# Reading side-chain changes in a minibinder for purine nucleosidase

The target is a bacterial purine nucleosidase, an enzyme that splits purine nucleosides into base and ribose. The site is mostly loops and strands, with a mix of aromatic, aliphatic and charged side chains.

Target sequence: MAQKIIIDTDPGQDDAVAILLALASREIDLLGITAVAGNVPLDLTQRNARQVVELAGRVTPVFAGCDAPLARPLVTAEHVHGKTGLDGIALPEPGLPLQSQHGVDFIIETLRREAPDSVTLCALGPLTNIATAFERAPDIVERVQRIVLMGGGCFEGGNITPAAEFNIYVDPEAAKIVFGCGRPITVLPLDATHKALTSRDWIATMRGMGRIGEVVASWTDFFERFDVAKYGSEGAPLHDPCVIAWLLRPELFKGREINVEIETGSELTLGMTVADWWGVTDRPANALFIGDVDRDGFFDLLTERIGRL

Starting binder, 68 residues: MKKPTPLIKAVIRQRIQALQEVLKYGTPEDRREARRLIRLLRAALRGNELEFMEAFIAARDFFRKYFR

Co-folded model of the target and the binder:
């Protein structure tokens, strides 16, 4: 039976690859995509999501959510993703319409309509939409099957500050609400995603796989240039597809059930993910925190599924 | 300068505890670095947020390498 999901996303090139992986996979029943401000402003994240759905030849509904974090100004990652958020190749303006319903209302209505414990929320960006849904409609929290999110770090530290990972840093108040919600959470943090590094061979394989493969290769080339050019790394971490890959092939990943708290009380450490990896506190576990991925298995999955589109 | 929050103090204590395992089982070079990092982290535990961030940054490459 296909897993029912909502993807909450701020495309980004890596978000776009995650969406394609989900659309390519019949194990997944993608009910809708909610856009959030993050990597670029909301006007671009919703447009970018519609471009990705249309590229895949699909009609999945796309909803615009929150345009700003709960309590602080938006911080973007345009230096990584380019001014459009999907720099690397020009895509046509999407004909796929933006749904008129607000993305937060879509999340709430869907969780009320669907059977309890049947819809997984997949968060690829800041947690603003999900936290807002939980605060506005507390009754839906117990109906959520699981939250699978890309964010945080333990041993890797952060990527926007020394302590904080971008998705958590952009809206740490939202992250605190989500991690405190009481539902099962799976975290794909930098500790896992930094092991999911692209390679030139994989990019070349994508480029040879028709139009969608060429687009993925072009996104990955642009996205990779930040990490390779600046840090001399082997490739770029393909963060967001790890969320969907965990749903499809959880055996590719290893993690621990631990307590995770979000630092919101200090500007210097704002957005730090406080992962109790060794279980040294009395706080109960609230998340499966992923620390490792089978890199070859992960990229084999991506290649095979994107090749179906 | 503000003192570390309770969550940050927990981070400091966890990292000291992990480094103490390195003192028992690590190579001589790793044990030497672990002693250095433990001193920085202990100072941060009794100090301020900036001392924490400096100690955290100093320890990051070691933790990425040794505990992964």
């Amino acid at each position: 039976m296909a897993q029912k999901i909502i993807i909450d996303t701020d495309p980004g090139q890596d978000d776009a690859v995650a969406i394609l992986l989900a659309l390519a996979s019949r194990e997944i029943d993608l009910l809708g995509i909610t856009a959030v401000a993050g990597n670029v402003p909301l006007d671009l994240t919703q447009r970018n999501a519609r471009q990705v759905v249309e590229l895949a030849g699909r009609v999945t509904p796309v909803f615009a959510g929150c345009d700003a974090p709960l309590a602080r100004p938006l911080v973007t990652a345009e230096h990584v993703h380019g001014k459009t958020g999907l720099d690397g190749i020009a895509l046509p303006e999407p004909g796929l319409p933006l749904q008129s319903q607000h993305g937060v209302d879509f999340i709430i209505e869907t969780l009320r309509r669907e059977a309890p414990d049947s819809v997984t929320l997949c968060a690829l960006g800041p947690l603003t939409n999900i936290a807002t849904a939980f605060e506005r409609a507390p009754d839906i929290v117990e109906r959520v099957q699981r939250i699978v999110l890309m964010g945080g770090g333990c041993f890797e530290g952060g990527n926007i500050t020394p302590a904080a990972e971008f998705n958590i840093y952009v809206d740490p108040e939202a992250a605190k609400i989500v991690f405190g919600c009481g539902r099962p959470i799976t975290v794909l943090p930098l500790d896992a995603t930094h092991k999911a590094l692209t390679s030139r061979d994989w990019i070349a394989t994508m480029r040879g796989m028709g139009r969608i493969g060429e687009v993925v290769a072009s996104w990955t080339d642009f996205f990779e240039r930040f990490d390779v050019a600046k840090y001399g790394s082997e490739g770029a971490p393909l963060h967001d597809p790890c969320v969907i890959a965990w749903l499809l092939r959880p055996e590719l990943f290893k993690g621990r059930e631990i307590n995770v708290e979000i630092e919101t009380g200090s500007e210097l450490t704002l957005g730090m993910t406080v992962a109790d990896w060794w279980g040294v506190t009395d706080r109960p576990a609230n998340a499966l925190f992923i620390g490792d991925v089978d890199r070859d298995g992960f990229f084999d999955l991506l290649t095979e599924r994107i090749g179906r589109l | 300068m503000k003192k570390p929050t309770p969550l940050i103090k927990a981070v400091i204590r966890q990292r000291i505890q992990a480094l103490q395992e390195v003192l028992k089982y690590g190579t001589p070079e790793d044990r030497r670095e672990a002693r250095r990092l433990i001193r920085l982290l202990r100072a941060a535990l009794r100090g301020n947020e900036l001392e924490f961030m400096e100690a955290f940054i100093a320890a990051r490459d070691f933790f990425r390498k040794y505990f992964r």

The binder meets this site mainly through helices 1 and 3, and every residue numbered above 68 belongs to the target. Each mutant is compared with the parent sequence, the best design up to that point. None of these binders has been made or tested, so structures and outcomes alike are predictions.

1. In helix 3, binder R64 forms a salt bridge and a backbone hydrogen bond with target E156, while F67 rests on F155 and W278. Should R64->V/F67->L be a priority to make? No, predicted binding falls sharply. L67 keeps both aromatic neighbours and V64 touches F155 and E156, but the salt bridge from position 64 is gone. Binder R60 picks up a hydrogen bond to the E156 backbone, apparently too little to compensate. Either mutation could contribute.

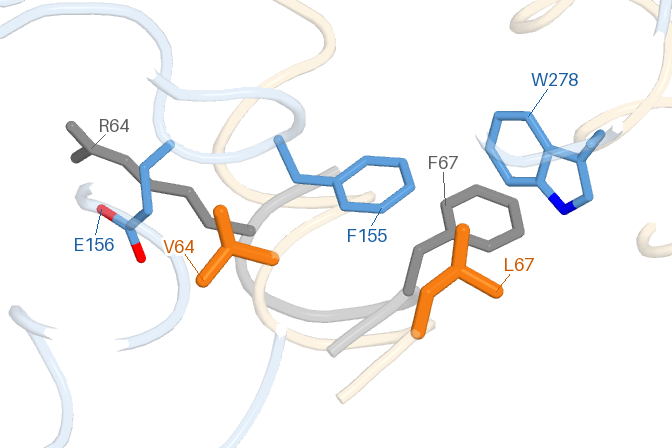
R64->V/F67->L, with old side chains in gray, new ones in orange, and target F155, E156 and W278 in blue. These views use one predicted model apiece and draw its polar contacts as dashes; the description keeps to bonds found in a majority of the models.

2. Binder F63, also in helix 3, lies against target F155. Is F63->R worth synthesizing for tighter binding? No, it is expected to bind worse. Arginine still reaches F155, but a flexible, charged side chain is probably a poorer partner for that ring than phenylalanine.

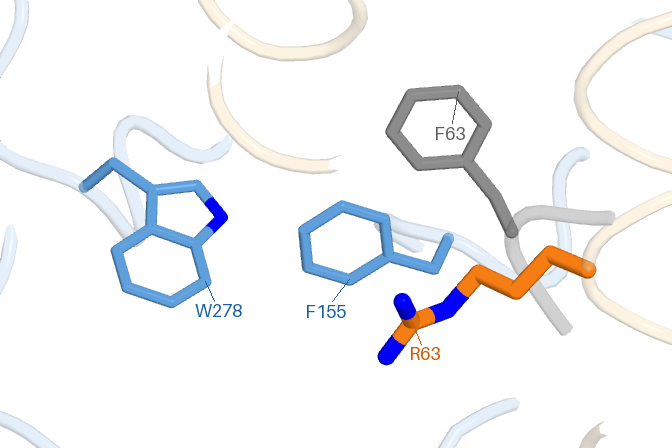
F63->R beside target F155 and W278.

3. Binder I57 in helix 3 touches target P162, and the terminal R68 pairs with E156 while sitting near the like-charged K195. Would I57->Y/R68->Y bind better or worse than the parent sequence? Far worse, by prediction. The mutant cannot be placed reliably on the target, so there are no new contacts to explain the loss.

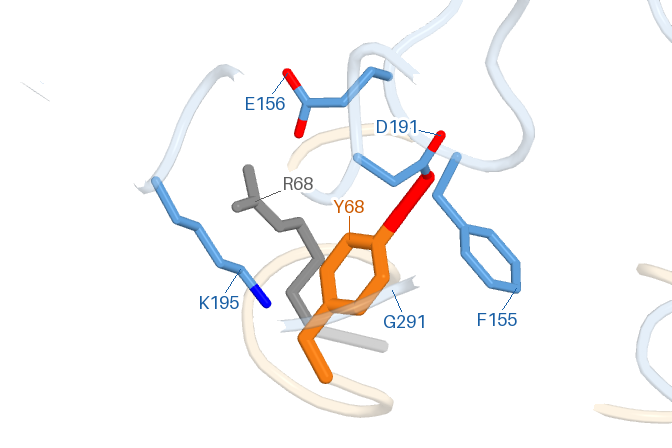
R68->Y with target F155, E156, D191, K195 and G291.

4. Binder L45, in helix 2, makes no lasting contact with the target. How does L45->Y turn out? Predicted binding improves greatly, and this mutant becomes the parent sequence. Y45 has no consistent target partner either, but helix 1 gains contacts: L7 with target E263, I8 with M272, and R13 with V280. The tyrosine may help the helices settle, though the contacts offer no direct explanation.

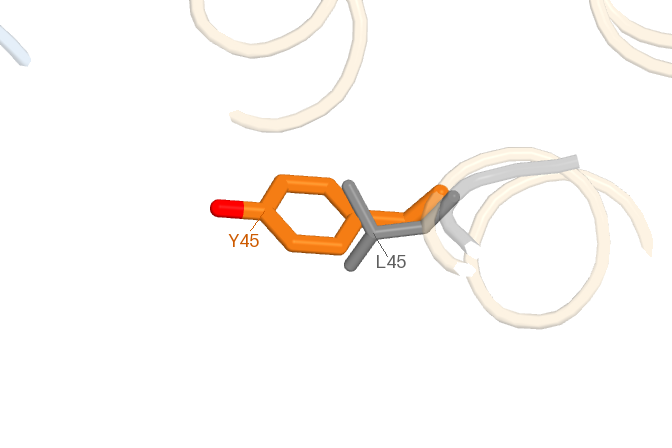
L45->Y, with no target residue near enough to draw.

5. Binder R13 in helix 1 now leans on target V280. If we make R13->L, do we lose affinity? No, computed affinity is about the same, and the parent sequence stays. Leucine also touches V280, suggesting that its hydrocarbon can stand in for the arginine's stem.

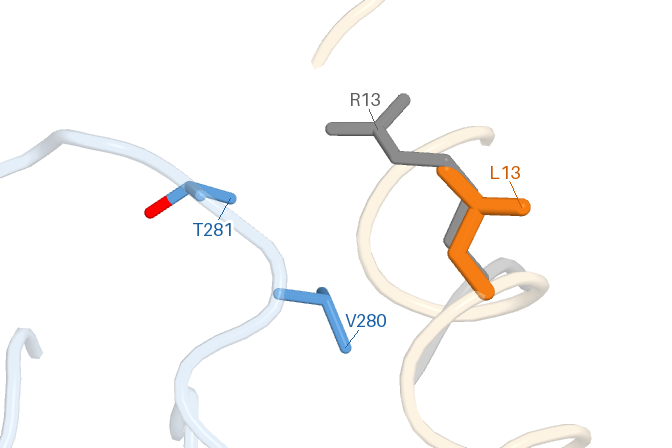
R13->L near target V280 and T281.

6. Binder R64 still holds target E156 by both side chain and backbone. What does R64->I do to binding strength? The predicted strength decreases. Isoleucine fits against F155 and E156 but offers neither charge nor a side-chain hydrogen bond. Binder R60 takes over both interactions with E156, perhaps softening the loss, while the helix 1 contacts gained with Y45 disappear.

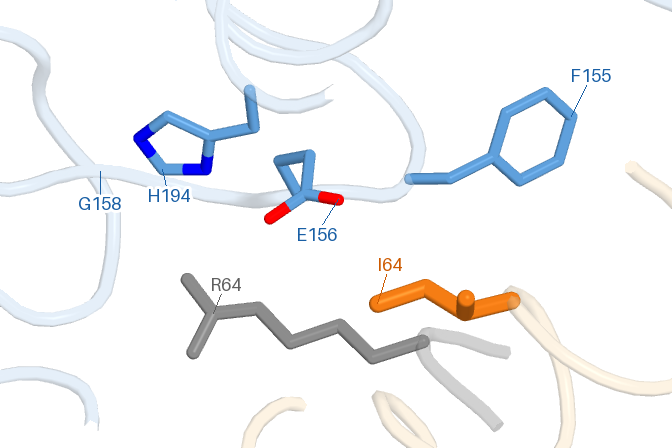
R64->I among target F155, E156, G158 and H194.

7. Should we prioritize R64->H, another replacement for the arginine paired with target E156? No, modelled binding drops steeply. Histidine hydrogen-bonds to E156 but forms no salt bridge. It is shorter than arginine and usually neutral, so all the replacements at position 64 point to a need for reach and positive charge.

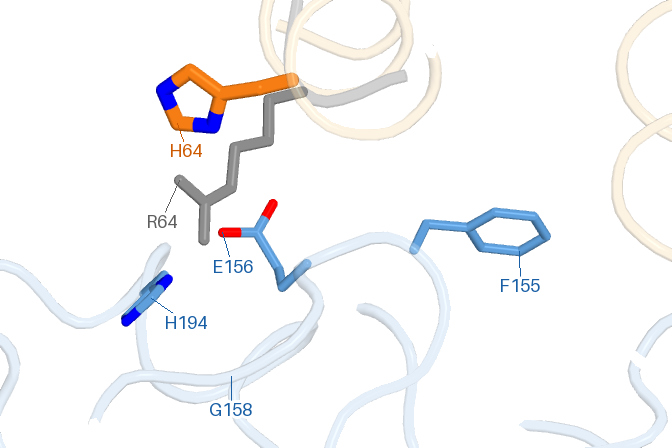
R64->H among target F155, E156, G158 and H194.

8. In helix 1, binder Q17 touches target W278 and V280, and A18 touches F155 and W278. Is Q17->V/A18->F worth making for a tighter binder? Probably not, as predicted binding is essentially unchanged. Both new residues keep W278 but lose their other partner, and binder Q14 gains a hydrogen bond to the W277 backbone. Gains and losses may cancel, and neither mutation is kept.

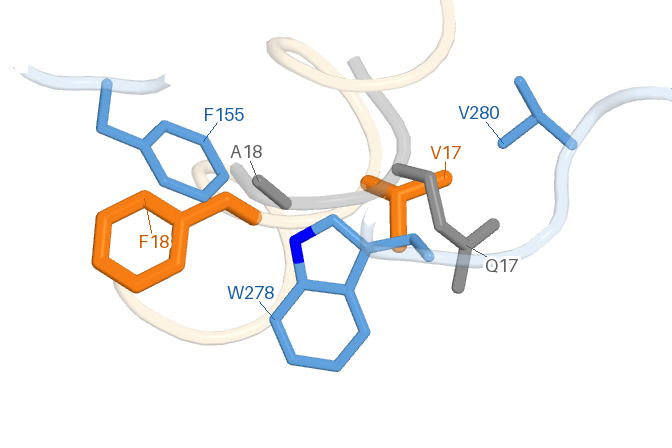
Q17->V/A18->F with target F155, W278 and V280.

9. Binder K2, in the opening loop, grazes target G265, and E21 in helix 1 lies on W278. Does K2->R/E21->L bind better or worse than the parent sequence? The prediction is worse. R2 adds a hydrogen bond to the G265 backbone and L21 stays on W278. Binder L7 loses touch with E263, but the contacts do not clearly account for the decline.

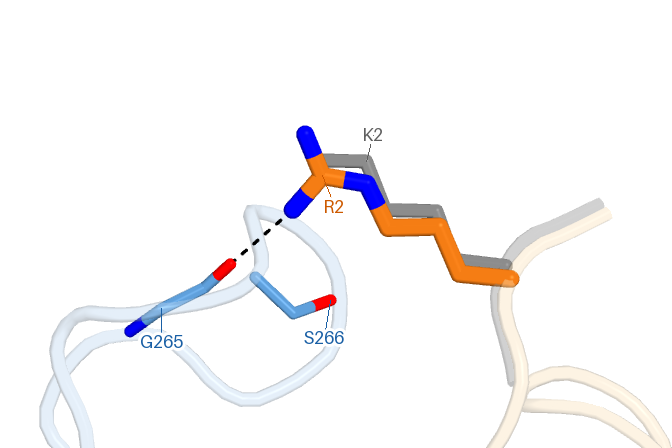
K2->R beside target G265 and S266.

10. Binder R13 and I57 rest on target V280 and P162, respectively. What is the outcome of R13->Y/I57->Y? Computed binding is severely impaired, and no dependable bound arrangement emerges. Both mutants containing I57->Y behave this way, which suggests tyrosine is too bulky beside P162, although that mutation never appears alone.

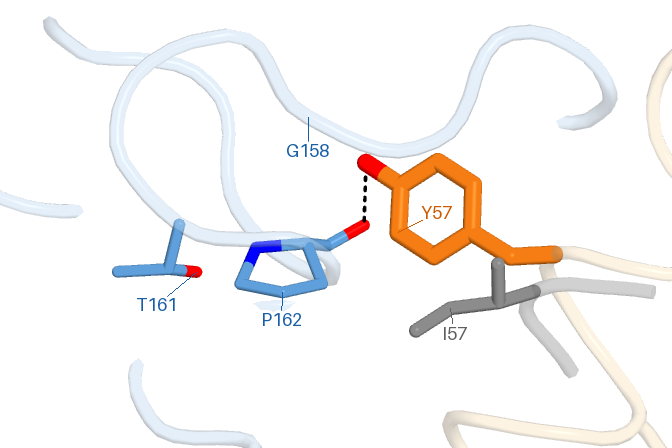
I57->Y with target G158, T161 and P162.

11. Binder A10 in helix 1 only brushes target V280 and T281. Does A10->Y cost affinity? Yes, predicted affinity falls a long way. Tyrosine presses against T281, while binder L7, I8 and R13 lose their contacts with E263, M272 and V280. The large ring plausibly props the helix away from the surface.

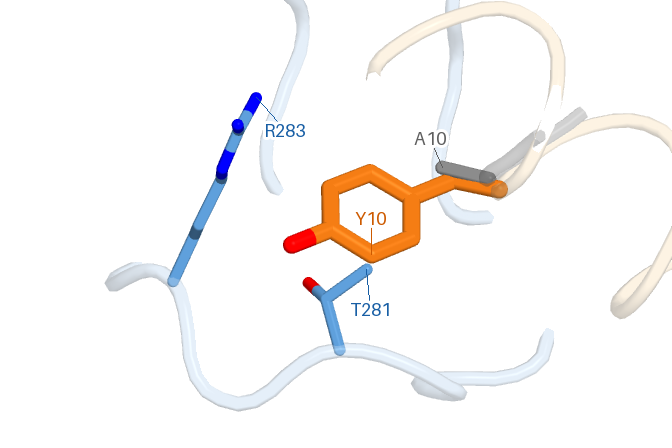
A10->Y near target T281 and R283.

12. Binder L50 in helix 3 makes glancing contact with target L268. How does L50->E affect binding strength? It is predicted to increase, and E50 joins Y45 in the parent sequence. Glutamate likewise only skims L268. Elsewhere, binder R15 gains contact with C154, while I8 and F56 lose M272. A polar residue may suit this edge better, but the contacts leave the cause open.

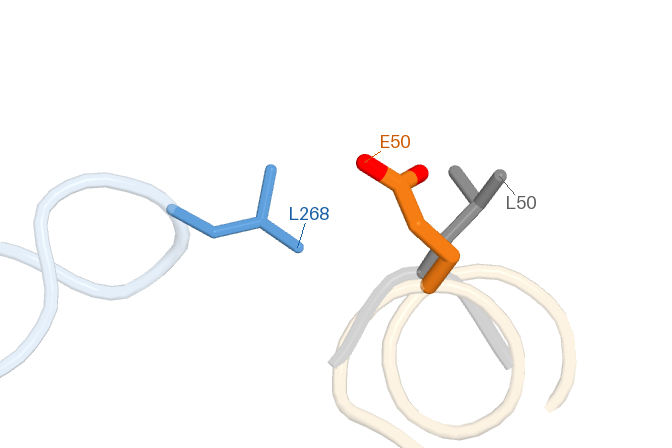
L50->E next to target L268.

13. In helix 1, binder Q14 touches target F155, D276 and W278 and hydrogen-bonds to the A275 backbone. Its neighbour R15 lies on C154 and F155 and bonds to the C154 backbone. Does Q14->N/R15->H deserve priority? Yes, modelled binding rises, and both mutations are carried forward. N14 keeps D276 and now bonds to the backbone of W277 and W278, while H15 rests on C154 and F155 without the old hydrogen bond. The shorter amide may match this loop better, but the credit belongs to the pair.

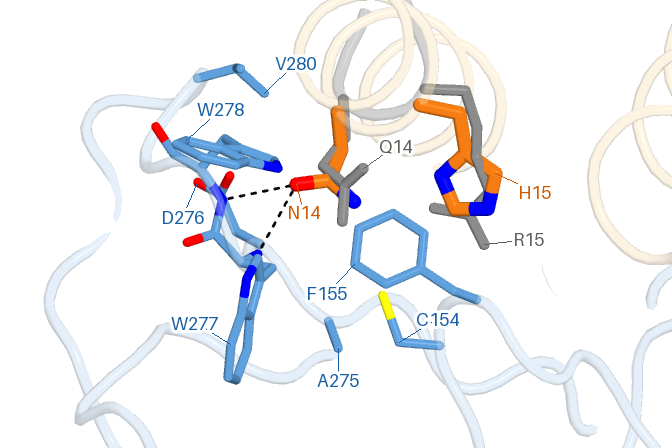
Q14->N/R15->H with target C154, F155, A275, D276, W277, W278 and V280.

14. Binder V11 in helix 1 sits on target M272 and V274, and N14 holds the loop from D276 to W278. Is V11->K/N14->Y worth synthesizing? No, it is expected to bind far worse. The binder shifts, putting K11 against Y231 and Y14 against P162 and A163, with a hydrogen bond to the A163 backbone. Bringing charge to a hydrophobic patch and removing the amide's hydrogen bonds could each unseat it.

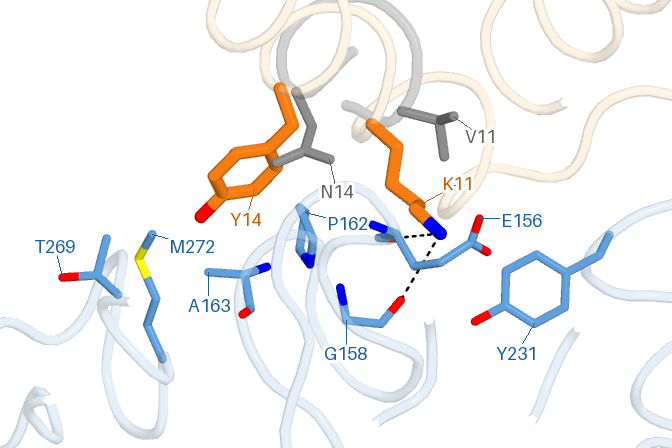
V11->K/N14->Y, with the old binder laid onto the new pose, near target P162, A163, Y231 and M272.

The best design overall carries Q14->N/R15->H/L45->Y/L50->E. It is predicted to bind far better than the start, and its interface is modelled with confidence.

Final sequence: MKKPTPLIKAVIRNHIQALQEVLKYGTPEDRREARRLIRLLRAAYRGNEEEFMEAFIAARDFFRKYFR

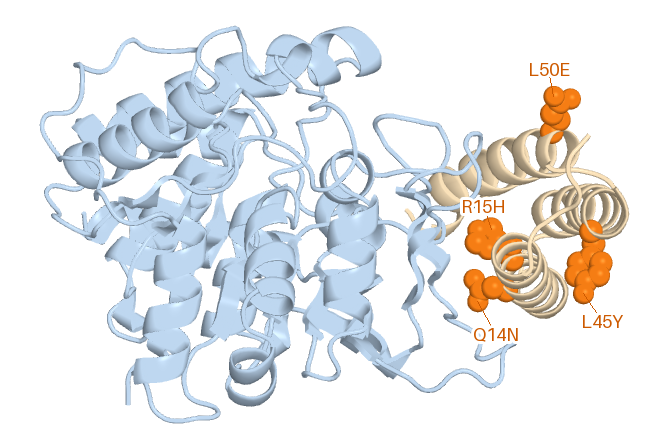
The final complex, with the target in pale blue, the binder in pale orange, and Q14->N/R15->H/L45->Y/L50->E as orange spheres.

So what does this target want? Along binder helix 1, the predictions favor hydrophobic L7, I8 and V11 against target V274, T269 and M272, a small residue at position 10, and N14 with H15 to engage the loops around W278 and F155. Position 13 accepts arginine or leucine.

In helix 3, the favored design lays F52, M53, F56 and I57 over the surface around target P162 and T269, and sets aromatic F63 and F67 against F155. A long, positive side chain at position 64 pairs with E156, joined by the terminal R68. Outside the main contact surface, the predictions prefer tyrosine at 45 and glutamate at 50.

They argue against neutral replacements for R64, arginine at 63 and a large ring at 10. Tyrosine at 57, and lysine at 11 with tyrosine at 14, also look best avoided, though that evidence comes only from paired mutations.